# Antibody Fv designs against a MoaD/ThiS family protein from Rheinheimera

Target sequence: MNQAPVTEVLFFASLREAMQIGNLKLTLTKPVEVKDLILMIAGQSALFAAALTERELLVAINEQLASQQSMVQPGDTIALFPPVTGG

Starting Fv, with heavy (H:) and light (L:) chains each numbered sequentially: VH: EVQLQQSGPELEKPGASVKISCMASGYDFTLNDMNWVKQSNGKSLEWIGNIDPYLGEARYNQKFKDKATLTVDKSSSTAYMQLKSLTSEDSAVYYCARFLFVIEEDDQGDYWGQGTSVTVSS VL: DIVMTQSPATLSVTPGDRVSLSCRASQSISIMLHWYQQKSHESPRLLIKYAYGSVIPSRFSGSGSGSDFTLSINSVEPEDVGVYYCQNDFQLTTTFGSGTKLEIK

The predicted pose of the binder on its target:
Amino acid sequence: MNQAPVTEVLFFASLREAMQIGNLKLTLTKPVEVKDLILMIAGQSALFAAALTERELLVAINEQLASQQSMVQPGDTIALFPPVTGG
Amino acid sequence: EVQLQQSGPELEKPGASVKISCMASGYDFTLNDMNWVKQSNGKSLEWIGNIDPYLGEARYNQKFKDKATLTVDKSSSTAYMQLKSLTSEDSAVYYCARFLFVIEEDDQGDYWGQGTSVTVSS
Amino acid sequence: DIVMTQSPATLSVTPGDRVSLSCRASQSISIMLHWYQQKSHESPRLLIKYAYGSVIPSRFSGSGSGSDFTLSINSVEPEDVGVYYCQNDFQLTTTFGSGTKLEIK
């Protein structure tokens, strides 16, 4: 609890609707790649797994565009969103 | 405080069915899948399946797909597992469990029920 | 199915020893591996999540990625007696290892 800062993951656009929640808060004890963070979240429920694996996702870390291979530090804010599709 | 309270021990005859309950309290029952695990001989752990309590959709380990049926009652925050066509190989302790918890809340981590012993007599 | 192989089956140690428990997956599971402790007459308890993430700051630490994972106990205490299980949850499937029994001699 008092050992690690809160890491927040935000969901936008059609991803937010599929997740049925706008954000998650979690505690990381070590840096992880974005792709592994996504796997951690997808493992929490079938709803999350479907939402996160059935579409291409773009990533921002602390409001700067990043990739799924980028490292997330404990306490970062991560935004996940689908590519613009003209919808 | 998060608690998973399971129903009591069952003694059954071969061919019967049994339904085990797992009542959740201390968190929003709909936020996390409920898992079921079989422990045989006091050591061997096997995942039976899980159920999404919001949608009521279950997923099964293929080994248990024709043995177990998972359901939920959202109004009572209770998950159920029914085991059918019991044989002596179904004698085990069965746990309900909320596995790894990613969402930050006052209660962090996993939680397991106390286990329900099922004994199938020959 | 992903098979989780744990070794050794039983480990007898002296308090204060540094020990390592091995878990090997039959295919790569990235960091989707967790470690549990089960003491006699208790339900399992999560120790390590996602290969290396300690749930409680403790003498327990995890390492590994892919298919080979290790649980380390820096200095064994008498209360550490029990069975240790690894668990994979890769792609929404879950399998457990056969367990390593830790004993104090």

All structures and binding effects here were predicted on a computer, not measured.

## Heavy-chain loops and the edge of CDR-L1

The first mutant, H:I103W, seemingly matched the affinity of its parent, the starting design, in the prediction. In CDR-H3, isoleucine and tryptophan both rested against L24 of the target (target residues carry no prefix), so the larger ring apparently added little. The parent was kept.

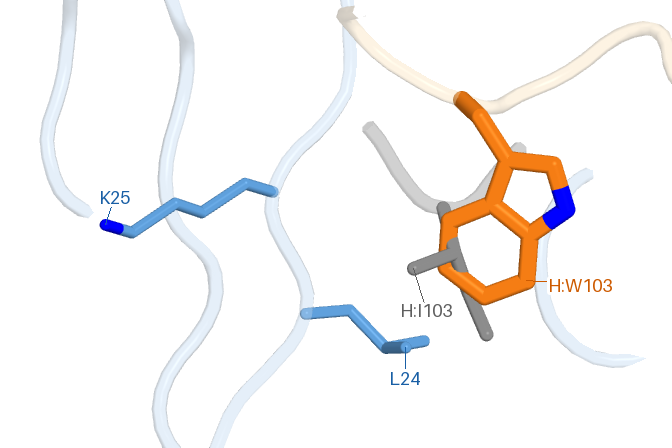
H:I103W near L24 and K25, with the old side chain in gray, the new one in orange and target residues in blue. Throughout, dashed lines are the polar contacts of just the one model drawn; the text follows the consensus of the predictions, so the two can differ.

Together, H:V102H and L:I31K were predicted to be highly detrimental to binding, and were dropped. H:V102 had packed against L26 and Q44, with a backbone hydrogen bond to Q44, while L:I31 in CDR-L1 lay against D36. The mutant could not be placed reliably, so neither polar replacement could be singled out.

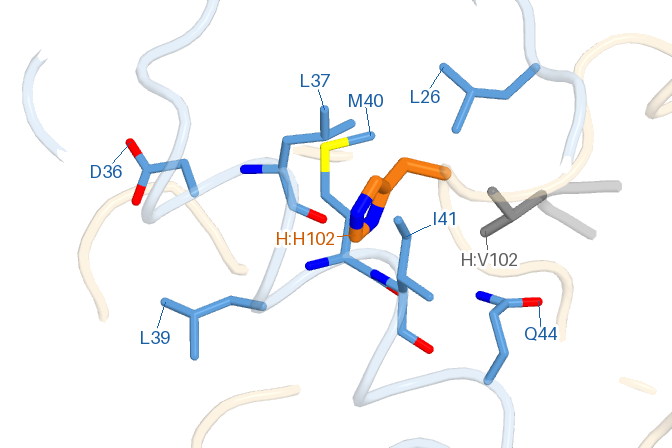
H:V102H laid onto the parent's pose, with L26, D36, L37, L39, M40, I41 and Q44.

With H:Y54L, the binder was expected to grip about as tightly as the parent, which stayed. This CDR-H2 tyrosine had packed against Q20 and hydrogen-bonded to it. Leucine, lacking a hydroxyl, only grazed Q20, suggesting that the bond was dispensable.

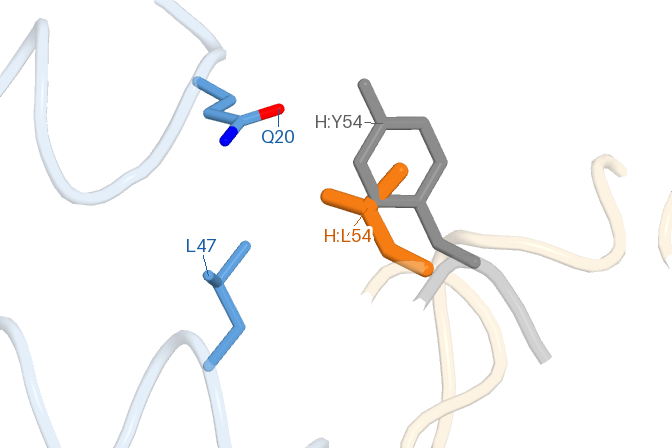
H:Y54L near Q20 and L47.

Predicted affinity for the mutant combining H:L55F and L:I31N fell sharply, and it was discarded. H:L55 in CDR-H2 had only brushed L47, whereas L:I31 had packed on D36. No trustworthy pose emerged to separate the changes, though this was another large loss involving L:I31.

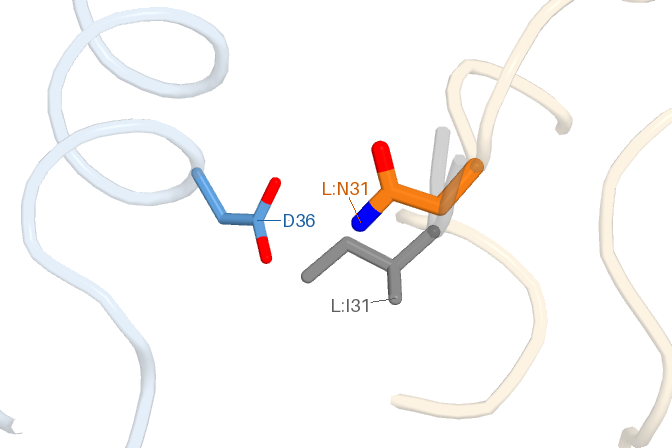
L:I31N beside D36.

The modelled effect of H:L100P with L:G53L on target engagement was negligible, leaving the parent in place. Proline, which has no backbone NH, lost the hydrogen bond that H:L100 had made to Q44. In CDR-L2, glycine had skimmed T29, and leucine made only glancing contact with T29, K30 and M40.

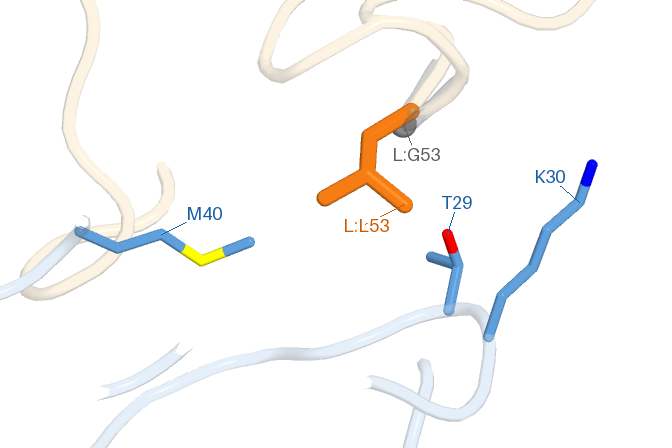
L:G53L near T29, K30 and M40.

The mutant carrying H:D33N and H:E104D also seemed to have the parent's affinity in the model, and was not kept. H:D33 in CDR-H1 had packed on S45 and hydrogen-bonded to the A46 backbone, while H:E104 had packed on the strand residue K25 and paired with its backbone. Both replacements made only faint contact. H:I103 gained packing on Q44, perhaps compensating.

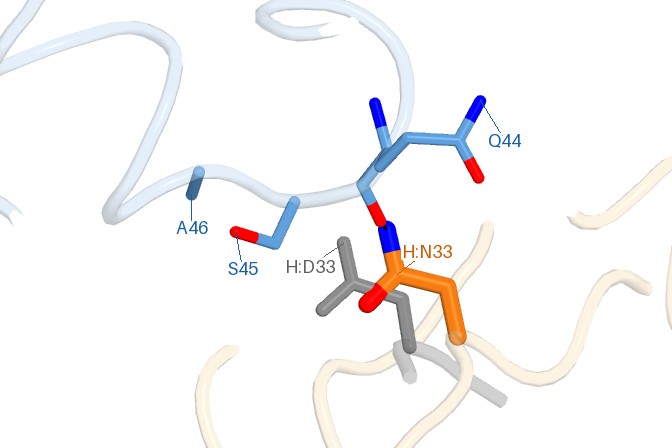
H:D33N near Q44, S45 and A46.

## The light-chain loops and CDR-H3 along the helix

L:S30R was predicted to be beneficial for binding, and became the new parent. This CDR-L1 serine had hydrogen-bonded to D36, at the start of a target helix. The longer, positive arginine packed on D36 and formed salt bridges with it and with E33 in the preceding loop, which probably outweighed repulsion from nearby K35. H:F101 also gained a backbone hydrogen bond to Q44.

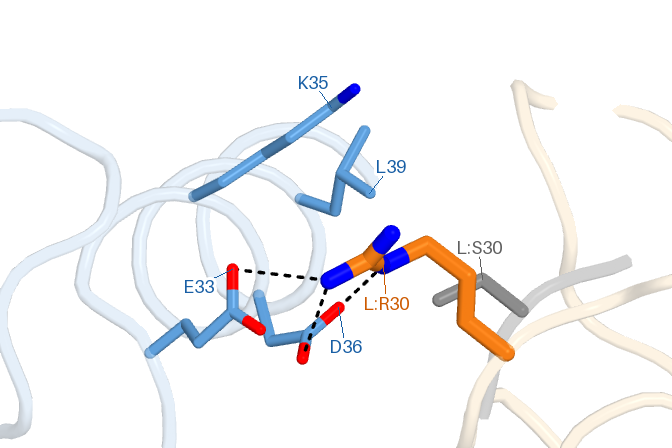
L:S30R among E33, K35, D36 and L39.

Once H:E105I and L:L92E were made, the binder was expected to grip more loosely, so both were dropped. Neither residue at H:105 engaged the target steadily, and glutamate at L:92 in CDR-L3 lost leucine's light touch on A49. Backbone hydrogen bonds from H:F101 and H:V102 to Q44 also disappeared. CDR-H3 may have shifted, but either change could have been responsible.

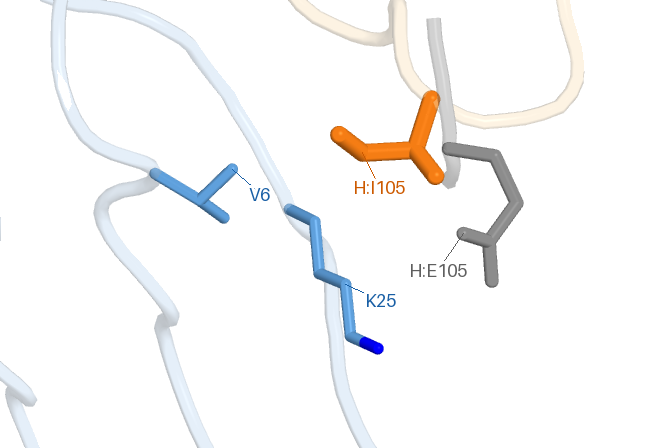
H:E105I with V6 and K25.

Predicted affinity went down for L:Y50I with L:Q91V, and the parent stayed. In CDR-L2, tyrosine had packed on M40 and hydrogen-bonded to Q44, whereas isoleucine kept only the packing. Neither residue at L:91 made steady contact. The lost tyrosine bond was a plausible but unisolated cause, even though H:L100 picked up a backbone bond to Q44.

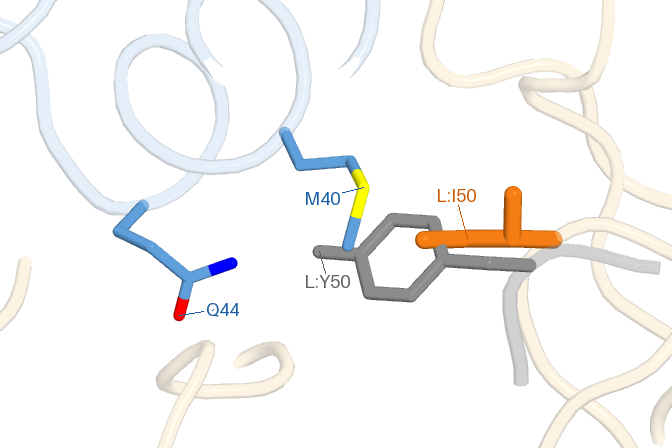
L:Y50I beside M40 and Q44.

H:Y54M with L:R30E greatly reduced modelled target engagement, and the pair was discarded. The mutant had no dependable pose. H:Y54 had no steady contact in this parent and had tolerated leucine earlier, so suspicion fell on the charge reversal, which would replace arginine's salt bridges with an acid facing E33 and D36.

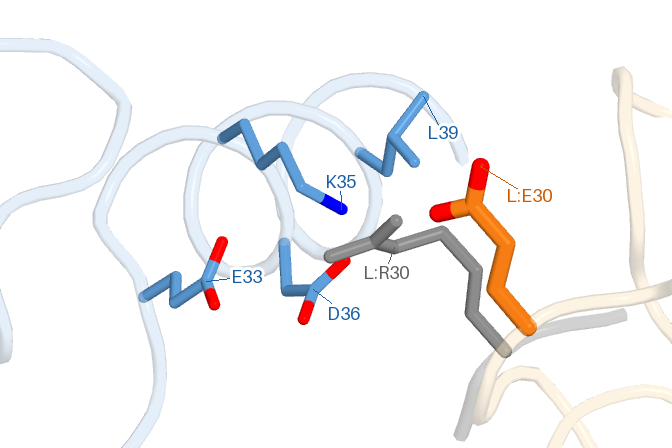
L:R30E with E33, K35, D36 and L39.

The computed affinity of H:V102L appeared level with the parent's, and valine stayed. Leucine kept the packing on L26 and Q44 and reached M40, but the backbone hydrogen bond to Q44 was lost, as was the packing of L:R30 on D36. These may have cancelled out.

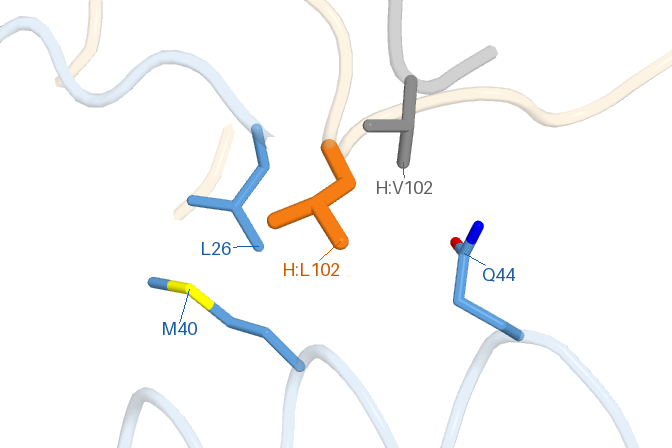
H:V102L near L26, M40 and Q44, with the parent laid onto the mutant's pose.

## The T29 loop and the surface around D36 and L39

In combination, H:L31D and L:G53E were predicted to benefit binding, and both were carried forward. H:31 in CDR-H1 had no steady contact before or after. Where glycine had hardly reached T29, L:E53 packed against this loop residue and hydrogen-bonded to its side chain and backbone. Leucine could not offer such bonds in the earlier mutant, making glutamate the likelier contributor, although it was never tried alone.

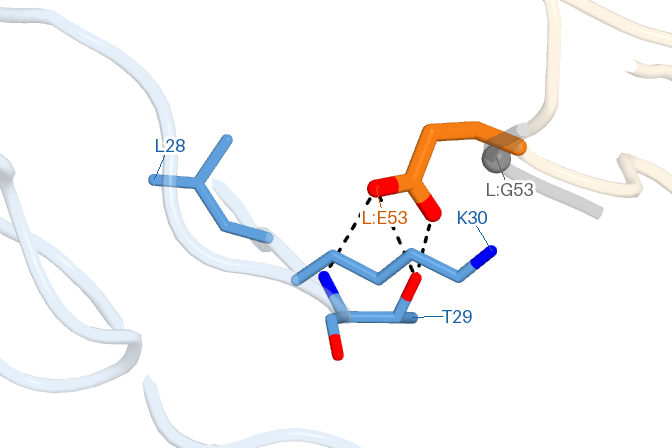
L:G53E beside L28, T29 and K30.

With L:I31Y, the binder was expected to grip far more loosely, and isoleucine was retained. Its packing on D36 dwindled to a faint touch with tyrosine. This single change showed that the position was sensitive. With the earlier lysine and asparagine mutants, it suggested that the site favored isoleucine's compact, nonpolar shape, even beside an acid.

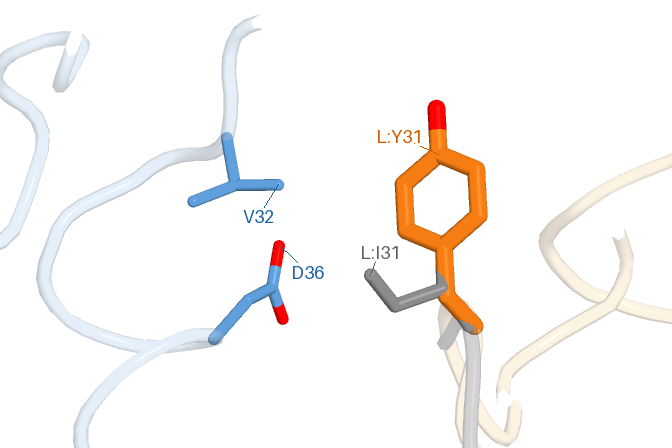
L:I31Y near V32 and D36.

Predicted affinity rose with L:F90L and L:Q91L, and this mutant became the parent. In CDR-L3, phenylalanine had only grazed L39 and glutamine had made no steady contact. Both leucines packed on L39, plausibly covering this hydrophobic helix residue better, though L:R30 lost its packing on D36. Their contributions were not separated.

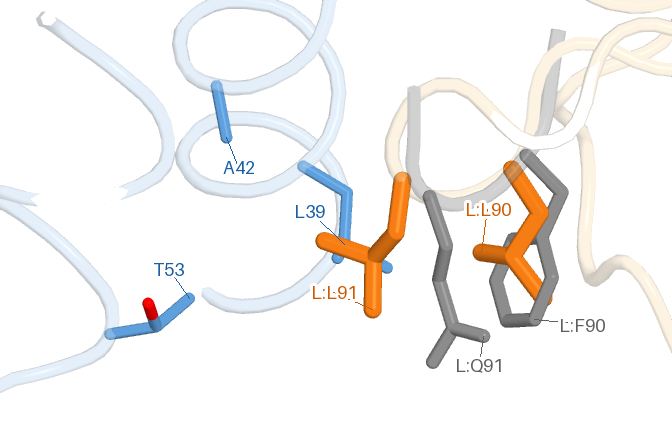
L:F90L and L:Q91L with L39, A42 and T53.

## CDR-H1 and CDR-H3 around Q44

Modelled target engagement with H:N32F and H:I103L was comparable to the parent's, and neither was kept. H:32 made no steady contact in either form. H:I103 had only brushed K25 in this parent, whereas leucine packed on L24 and Q44. L:L91 also reached T53, but H:V102 lost M40, so the extra packing may have been offset.

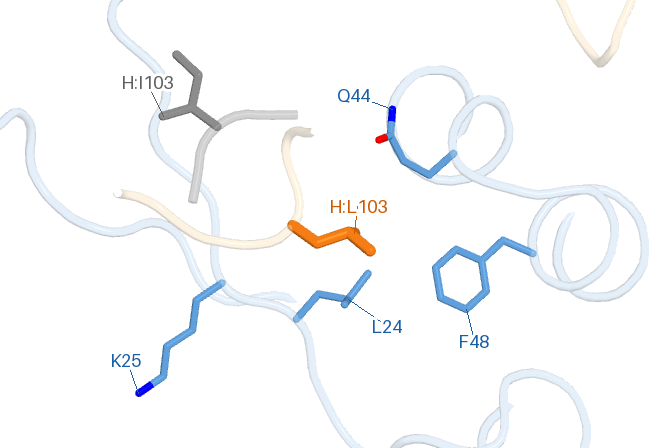
H:I103L with L24, K25, Q44 and F48, the parent laid onto the mutant's pose.

H:D33S seemed to leave predicted affinity about the same, and the parent stayed. Aspartate had packed on S45, while the smaller serine only skimmed Q44 and S45. H:L100 gained a backbone hydrogen bond to Q44, while H:V102 lost its packing on M40 and L:E53 its packing on T29. As with asparagine earlier, the acid appeared unnecessary.

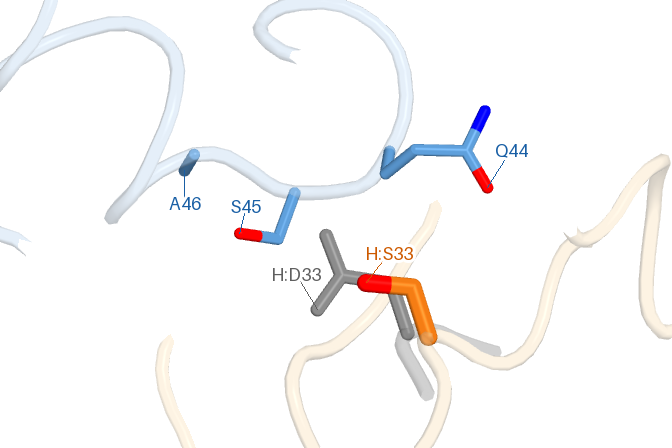
H:D33S near Q44, S45 and A46.

## The whole interface

The best design carried H:L31D, L:S30R, L:G53E, L:F90L and L:Q91L. It was predicted to bind far better than the start, with moderate confidence in the modelled interface.

Final sequence: VH: EVQLQQSGPELEKPGASVKISCMASGYDFTDNDMNWVKQSNGKSLEWIGNIDPYLGEARYNQKFKDKATLTVDKSSSTAYMQLKSLTSEDSAVYYCARFLFVIEEDDQGDYWGQGTSVTVSS VL: DIVMTQSPATLSVTPGDRVSLSCRASQSIRIMLHWYQQKSHESPRLLIKYAYESVIPSRFSGSGSGSDFTLSINSVEPEDVGVYYCQNDLLLTTTFGSGTKLEIK

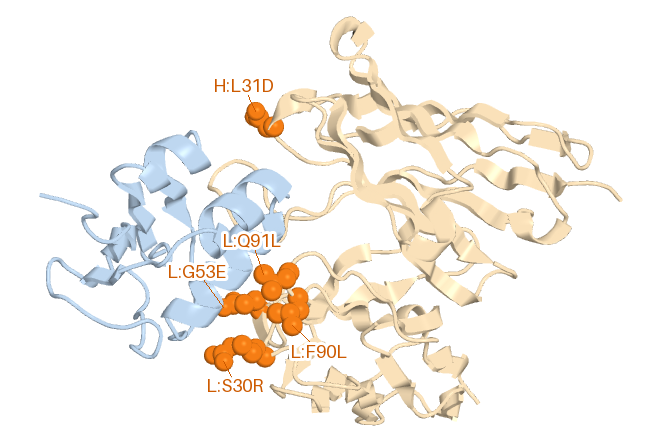
The final complex, with the target pale blue, the binder pale orange and side chains that differ from the start as orange spheres.

The predictions favored a binder that covered the target's D36–Q44 helix, mostly with its light chain. Nonpolar side chains suited the middle: isoleucine at L:31 against D36, leucines at L:90 and L:91 against L39, and valine or leucine at H:102 near L26, M40 and Q44. L:M32, never varied, lay across D36, L39 and M40. Around these, the favored residues were arginine at L:30 for E33 and D36, glutamate at L:53 for T29, and tyrosine at L:50 for M40 and Q44. H:33, H:54 and H:103 tolerated the replacements tried, without predicted gain.

The clearest thing to avoid was replacing L:I31, above all with a bulky ring. Paired changes also argued, less certainly, against an acid at L:30 or L:92, histidine at H:102, and losing the tyrosine at L:50.